User: The target is a DUF4440 domain-containing protein from Pseudooceanicola.

Target sequence: MLETIEKTLWARERDLWTGAIECCAERIAPFCLMAFPGAGILRGKEIIEGLKSAPRWYAVKMSGQKVSEHHGAAVLAYRAEARRPRDDEPYNCLCTSCWVVRRGSWQMIQHHQTPEAMLAEMPAPDMLAGLGAAMAASA

Starting minibinder: NDLDLSGKPLTEEQFSAFLVAARNFMYYQKNGKLPYSYGSSGGSSDEDLKEFIEDAKIAAKMKKHLTPEQKKELKEMVEEYKKQ

Predicted complex (target, then binder):
């Protein structure tokens, strides 16, 4: 991935959080899929209506950024810490987004949020627990 | 969403999108297959190809608006891609 491309995509990702809704509407593909806690799975115009129905985030701090690119699709992964008026505590989530070029511009085609508070409430997934025991027995 | 390029050089963001569109075109020329990014629209393979052709036409228009520095970067990307 060229450094200029990565810099651009992180700036456009930040705009999803704090940018004007009109700018977001220009950058969200009409077939984009997003999954939000509470709001669920939204497509295209539903995403824009969802953004209009809630206060915008006034600040976002991103960390753990990773980028993967494959055959014209660029995938961003990161942790977001976002703040908006009247919330005493920041919103923390793990995110992925996918960006492509359409009609001469970058457009988002996928976004997902997994709130860290929800992860803390879930039982630990046991997918690897049996593997750990098996590996210890084999050593 | 009509791209307005009347007499203006590409912005940094437009140039980054142009570079990906150009690389997508080189991918298609090399492999005879559409890039993975085409196929997420939910349309048929004919519709995906039509979208790709439209994007290539837009990239051709954008190419006419490169600064000398951008042309140099494009040439470098093309040469690097050919080494793969």
């Amino acid at each position: 991935m060229l450094e200029t491309i990565e810099k651009t995509l992180w700036a456009r990702e930040r705009d999803l959080w704090t940018g004007a809704i009109e700018c977001c509407a220009e950058r969200i593909a009409p077939f984009c899929l997003m999954a939000f806690p509470g709001a669920g799975i939204l497509r295209g115009k539903e995403i824009i209506e969802g953004l209009k129905s809630a206060p915008r985030w006034y600040a976002v701090k991103m960390s753990g950024q990773k980028v993967s690119e494959h055959h014209g699709a660029a995938v961003l992964a990161y942790r977001a810490e976002a703040r908006r008026p009247r919330d005493d505590e920041p919103y923390n989530c793990l995110c992925t987004s996918c960006w492509v070029v359409r009609r001469g511009s970058w457009q988002m085609i996928q976004h997902h949020q997994t709130p860290e508070a929800m992860l803390a409430e879930m039982p630990a997934p046991d997918m690897l627990a049996g593997l750990g025991a098996a590996m210890a027995a084999s050593a | 969403n009509d791209l307005d390029l009347s007499g203006k050089p590409l912005t940094e963001e437009q140039f980054s999108a142009f570079l990906v569109a150009a690389r997508n075109f080189m991918y298609y020329q090399k492999n005879g297959k559409l890039p993975y990014s085409y196929g997420s629209s939910g349309g048929s393979s004919d519709e995906d190809l039509k979208e790709f052709i439209e994007d290539a036409k837009i990239a051709a228009k954008m190419k006419k608006h490169l600064t000398p520095e951008q042309k140099k970067e494009l040439k470098e990307m093309v040469e690097e891609y050919k080494k793969q």

Model: All structures and changes in binding described here are computed predictions, not measurements.

User: With Y27F, would the binder hold the target more firmly?

Model: No, it is predicted to hold about as firmly as before. Tyr27, in the binder's first helix, packs against the target's His71 and hydrogen-bonds to it. Phenylalanine keeps the packing but lacks the hydroxyl, while the binder's Tyr36 gains contact with target His70. The hydrogen bond seems dispensable. The starting design remains the current lead.

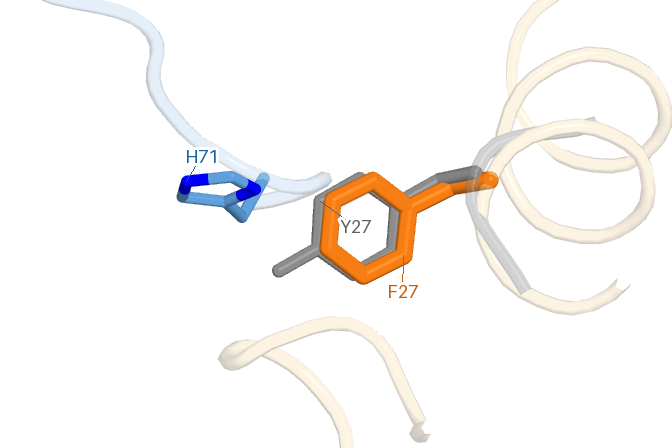
Y27F beside target His71, with the old side chain gray, the new one orange and target residues blue. Only one of the repeated predictions is pictured each time, with dashes for its possible hydrogen bonds; the text goes by what most predictions agree on, which may be fewer bonds.

User: Is binding diminished in the variant with E13L and S40I?

Model: Yes, it is predicted to be diminished, so neither is kept. Glu13, in the first helix, forms salt bridges with the target's Arg12 and Arg27. Leucine still rests against target Thr8 and Arg12 but cannot pair with a charge. The binder's new loop residue Ile40 meets target Ile109, while Tyr36 and Ser37 lose their backbone hydrogen bonds to target His71. The missing charge is a plausible cause, though the mutations are not separated.

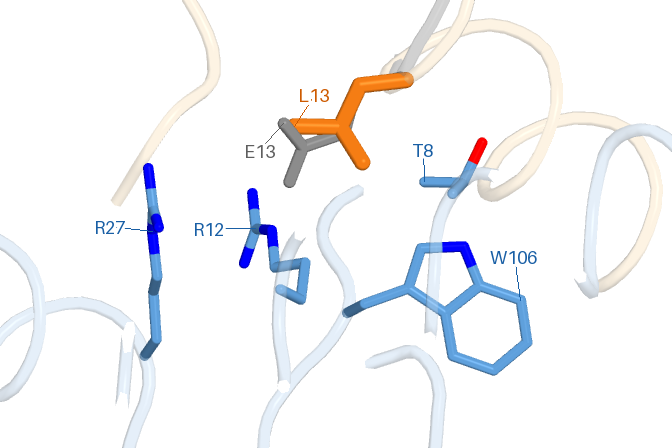
E13L with target Thr8, Arg12, Arg27 and Trp106.

User: I'm planning to introduce A17S and A21K. What happens to binding?

Model: Predicted binding decreases sharply, and the pair is dropped. In the first helix, Ala17 nestles against the target's Val101, Ser105 and Trp106, and Ala21 just grazes Val101. The variant has no reliable modelled placement. A hydroxyl or a long charged chain may suit this largely nonpolar patch poorly, but either mutation could be responsible.

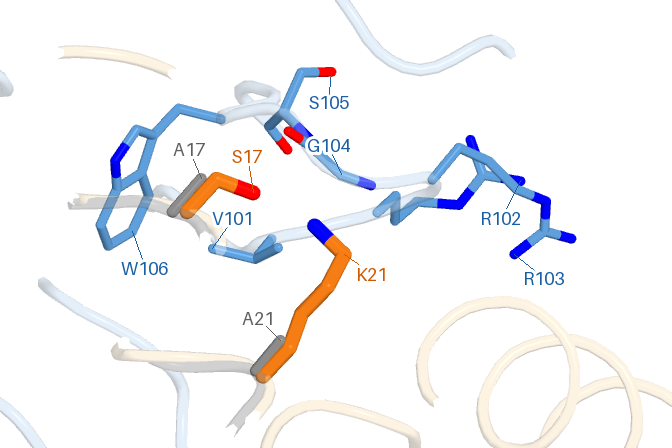
A17S and A21K laid onto the earlier design's pose, near target Val101, Ser105 and Trp106.

User: Is the variant with Y27R and E51I a weaker or stronger partner?

Model: Weaker, the predictions suggest, so the lead stands. Arg27 in the binder keeps tyrosine's packing and hydrogen bond with target His71. Position 51, in the second helix, only brushes the target's Arg102 and Arg103 with either side chain. Elsewhere, binder Ala17 loses target Ser105 and Trp106 as other contacts form. The mutated residues' own contacts do not explain the decline.

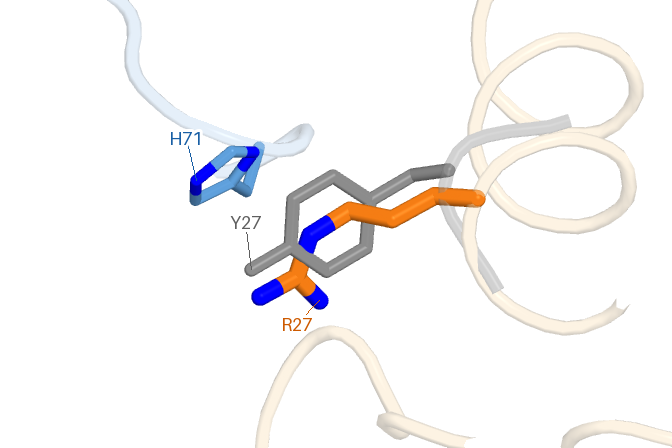
Y27R beside target His71.

User: Would R23E give a firmer hold?

Model: No, the modelled hold is less firm, and Arg23 stays. This first-helix arginine forms a salt bridge with the target's Glu69. Glutamate puts a negative charge beside another negative charge, probably turning attraction into repulsion. The binder's Ser16 also loses contact with target Ile5.

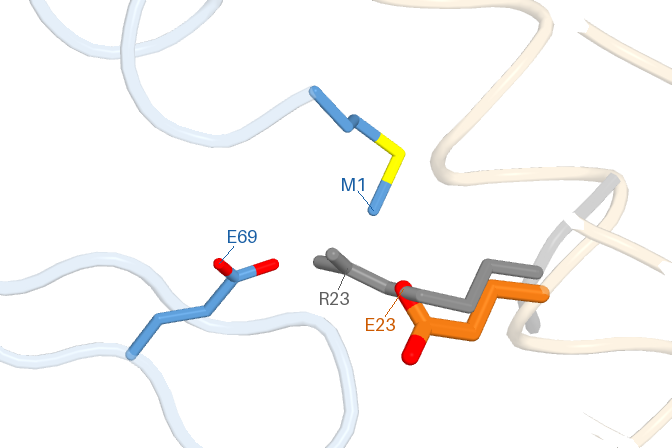
R23E with target Met1 and Glu69.

User: Does E54P diminish binding?

Model: Yes, predicted binding is greatly diminished, and the mutation is discarded. Glu54, in the binder's second helix, lies against the target's Arg103, whereas proline makes no lasting contact. The binder shifts, and its Ala17 leaves target Ser105 and Trp106. Proline lacks the backbone hydrogen a helix needs, so distortion may account for these distant effects.

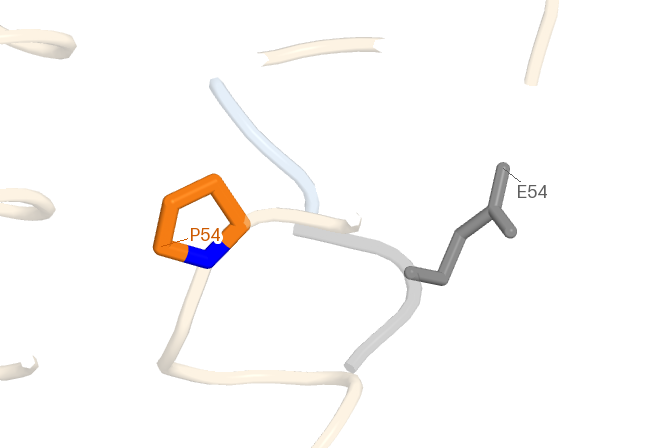
E54P with the old binder laid onto the new pose and no target residue close enough to draw.

User: What happens if I introduce E13R and S41F?

Model: Binding is expected to decrease steeply, so both are left behind. No dependable complex is predicted. Arginine at binder position 13 would face the target's Arg12 and Arg27, which glutamate had paired with. Phenylalanine adds bulk where the binder's loop residue Ser41 touches target Phe31. Repulsion, crowding or both could be at work.

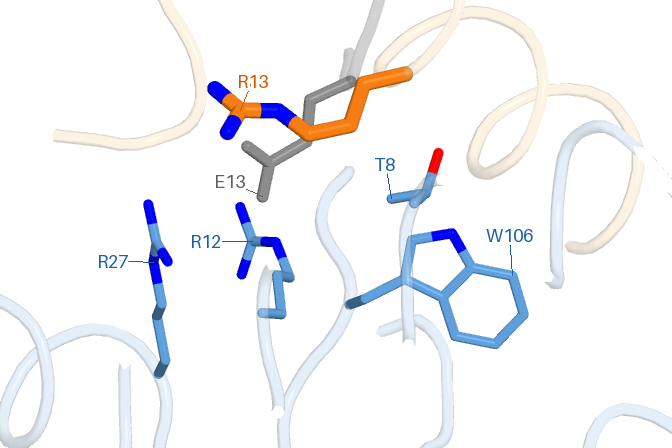
E13R with target Thr8, Arg12, Arg27 and Trp106.

User: Does A17L make a weaker or stronger partner?

Model: Much weaker, by prediction, so Ala17 stays. Its methyl group fits against the target's Val101, Ser105 and Trp106, and with leucine the binder finds no convincing pose. Since both residues are nonpolar and favor helices, size is the likely problem.

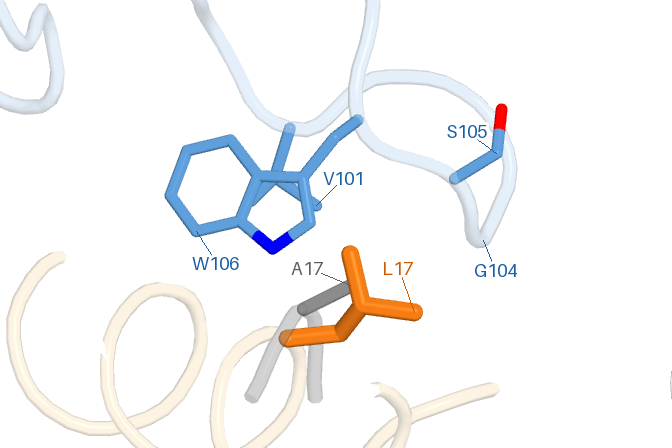
A17L with target Val101, Gly104, Ser105 and Trp106.

User: Would Y36H together with S37E hold the target more firmly?

Model: No, far less firmly in the prediction, and the lead is unchanged. Both binder loop residues make backbone hydrogen bonds with target His71. Tyr36 also packs on that histidine, and Ser37 sits against the target's Gly72, Ala73 and Val100. The variant cannot be placed with confidence. Glutamate may be too long and charged for that nonpolar spot, though a cost from histidine cannot be excluded.

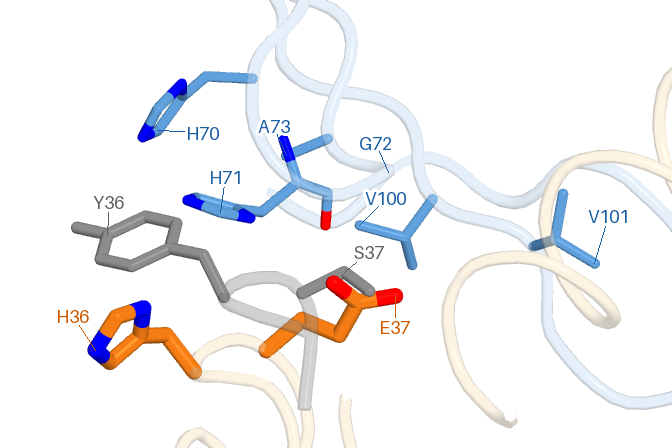
Y36H and S37E near target His71, Gly72, Ala73 and Val100.

User: Is binding diminished in the S37V variant?

Model: No; predicted binding is enhanced, and this becomes the current lead. Valine keeps serine's contacts with the target's Gly72, Ala73 and Val100, and its compact, nonpolar side chain probably suits them better. The binder's Leu19 and Met77 also gain contact with target Met1. The improvement comes despite losses, including the loop's backbone hydrogen bonds to target His71.

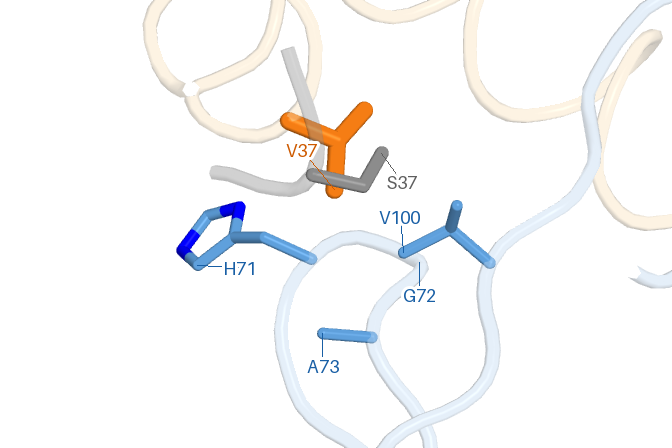
S37V with target His71, Gly72, Ala73 and Val100.

User: Suppose I add D2E and E13D to that. What happens to binding?

Model: Computed binding increases, and both join S37V in the current lead. Glu2, near the binder's start, only skims target Glu26. Asp13 keeps the salt bridge with target Arg12 and now packs against it as well as Thr8. Binder Ser16 gains a hydrogen bond to target Thr8, and Val20 picks up target Met1 and Ile5. The shorter acid may let the helix settle closer, but neither mutation is tested alone.

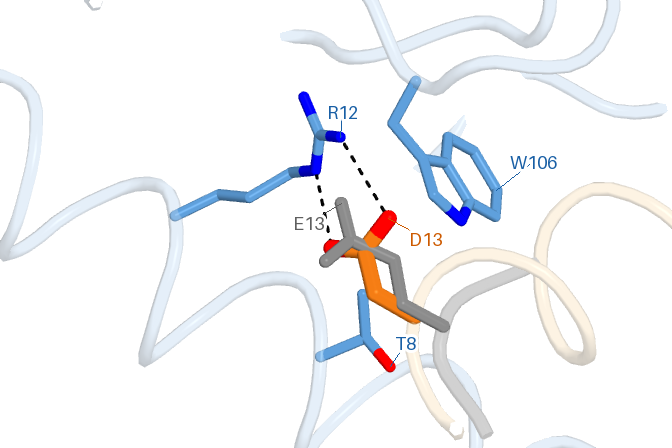
E13D with target Thr8, Arg12 and Trp106.

User: Is the variant with Y36P and A60K weaker or stronger?

Model: Apparently neither, going by the prediction, so the lead stands. Proline in the binder's loop rests on target His71 as tyrosine did, suggesting the aromatic ring is not essential. Position 60, in the second helix, makes no steady contact before or after. Binder Glu73 loses its hydrogen bond to target Thr4 without evident net cost.

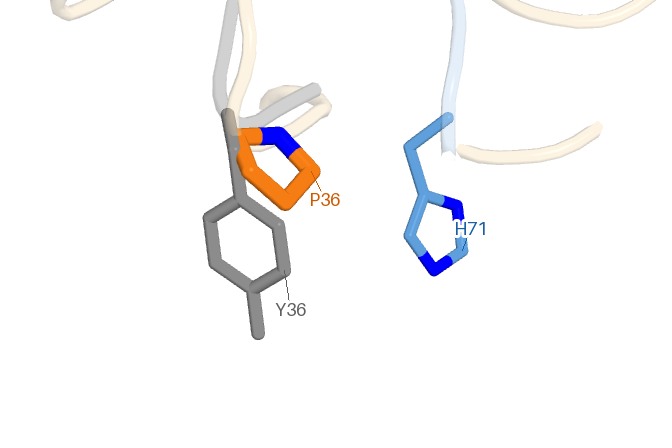
Y36P beside target His71.

User: Would S41Y with E51Q hold on more firmly?

Model: No, the predicted hold is much less firm, and neither is kept. Binder Tyr41 reaches beyond target Phe31 to Val100 and Ile109. However, Glu51, which in the current lead has a salt bridge with target Arg103, becomes a glutamine that hydrogen-bonds to Arg102 instead. Binder Asp55 also loses its salt bridge to Arg103, although Glu54 gains one. Either the altered charge pairing or the bulky ring could be to blame; extra contacts do not guarantee improvement.

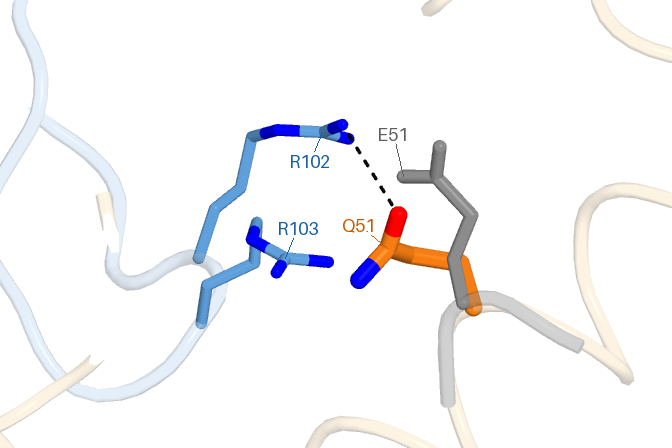
E51Q with target Arg102 and Arg103.

User: Do S16K and E73D diminish binding?

Model: Yes, severely in the model, so the lead is retained. Binder Ser16 tucks against the target's Thr4 and Ile5 and hydrogen-bonds to Thr8 and Trp106. Glu73, in the binder's third helix, hydrogen-bonds to target Thr4. The variant yields no trustworthy pose. Lysine crowding serine's site seems likelier than the shortened acid, since the Glu73 bond was lost harmlessly before, but that is an inference.

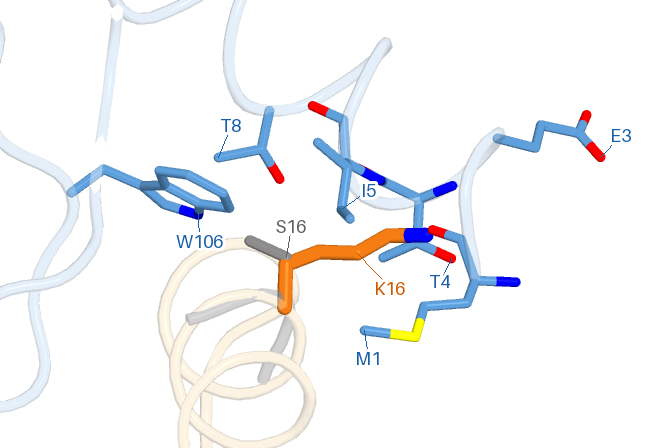
S16K laid onto the earlier design's pose, near target Thr4, Ile5, Thr8 and Trp106.

User: I'm considering G43S and M77F. What happens to binding?

Model: Predicted binding stays put, and so does the lead. Binder loop position 43 has no regular contact as glycine or serine. In the third helix, Phe77 covers target Met1 as methionine did, so either nonpolar side chain seems to serve. Some contacts from binder Ser16 and Val20 disappear with little net effect.

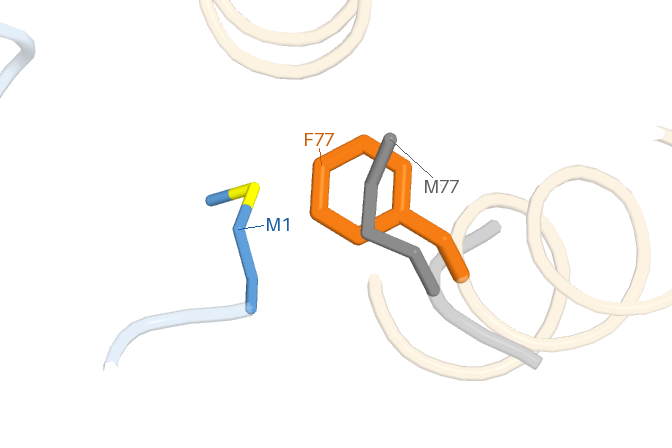
M77F beside target Met1.

User: Is the D55Q variant a weaker or stronger partner?

Model: Far weaker, as modelled, so Asp55 stays. From the second helix, it packs on the target's Arg103, forms a salt bridge with it and hydrogen-bonds to its backbone. Glutamine keeps the backbone bond but loses the charge and packs on Arg102 instead. Binder Glu51 also stops packing on Arg103. A short acid probably fits this basic patch best.

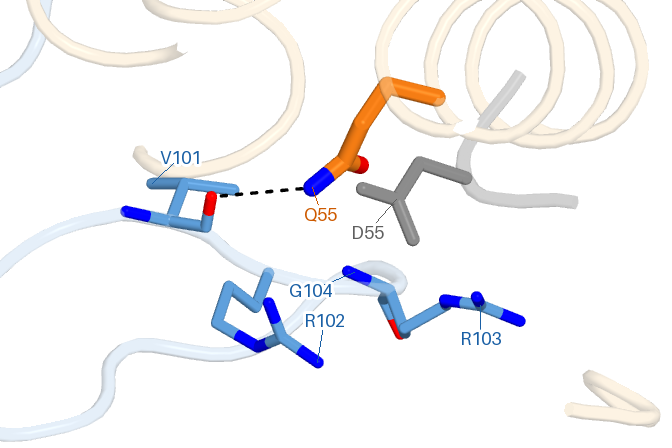
D55Q with target Val101, Arg102, Arg103 and Gly104.

User: Would E51V and I58V give a firmer hold?

Model: No, it is predicted to be about as firm as before, and neither is adopted. Binder Val51 gives up glutamate's interactions with target Arg103, while Val58, in the same helix, still packs there. Asp55 loses its salt bridge too, but it and binder Val37 and Tyr38 gain contacts with target Arg102, which may compensate. A lost salt bridge alone may therefore not explain the D55Q result.

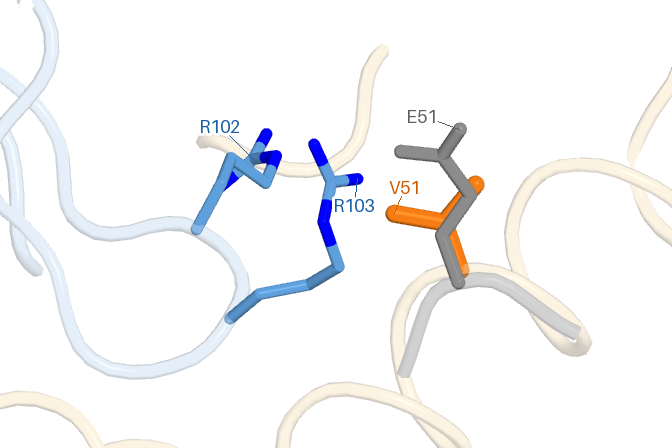
E51V with target Arg102 and Arg103.

User: Which design is best overall, and what does this target want?

Model: The best carries D2E, E13D and S37V. It has a confidently modelled interface and is predicted to bind far better than the start.

Final sequence: NELDLSGKPLTEDQFSAFLVAARNFMYYQKNGKLPYVYGSSGGSSDEDLKEFIEDAKIAAKMKKHLTPEQKKELKEMVEEYKKQ

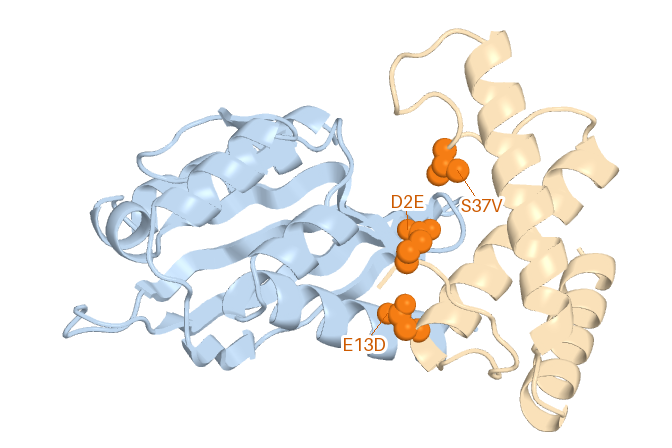
The final complex, with the target pale blue, the binder pale orange and side chains that differ from the start as orange spheres.

The predictions favor complementary charges on the binder: an acid at 13 for target Arg12, Arg23 for target Glu69, and Asp55 beside target Arg102 and Arg103. They favor small side chains at close contacts, with Ala17 against target Val101 and Ser105, probably Ser16 between target Thr8 and Trp106, and compact, nonpolar Val37 by target Gly72. Binder Leu19, Val20 and Met77 supply nonpolar packing around target Met1. Binder positions 27, 36, 51, 58 and 77 tolerate at least some substitutions.

The predictions argue against like charges facing each other, bulk at 17, proline at 54 and glutamine at 55. Lysine at 16, glutamate at 37 and aromatic rings at 41 also look risky, though each appears only alongside another mutation.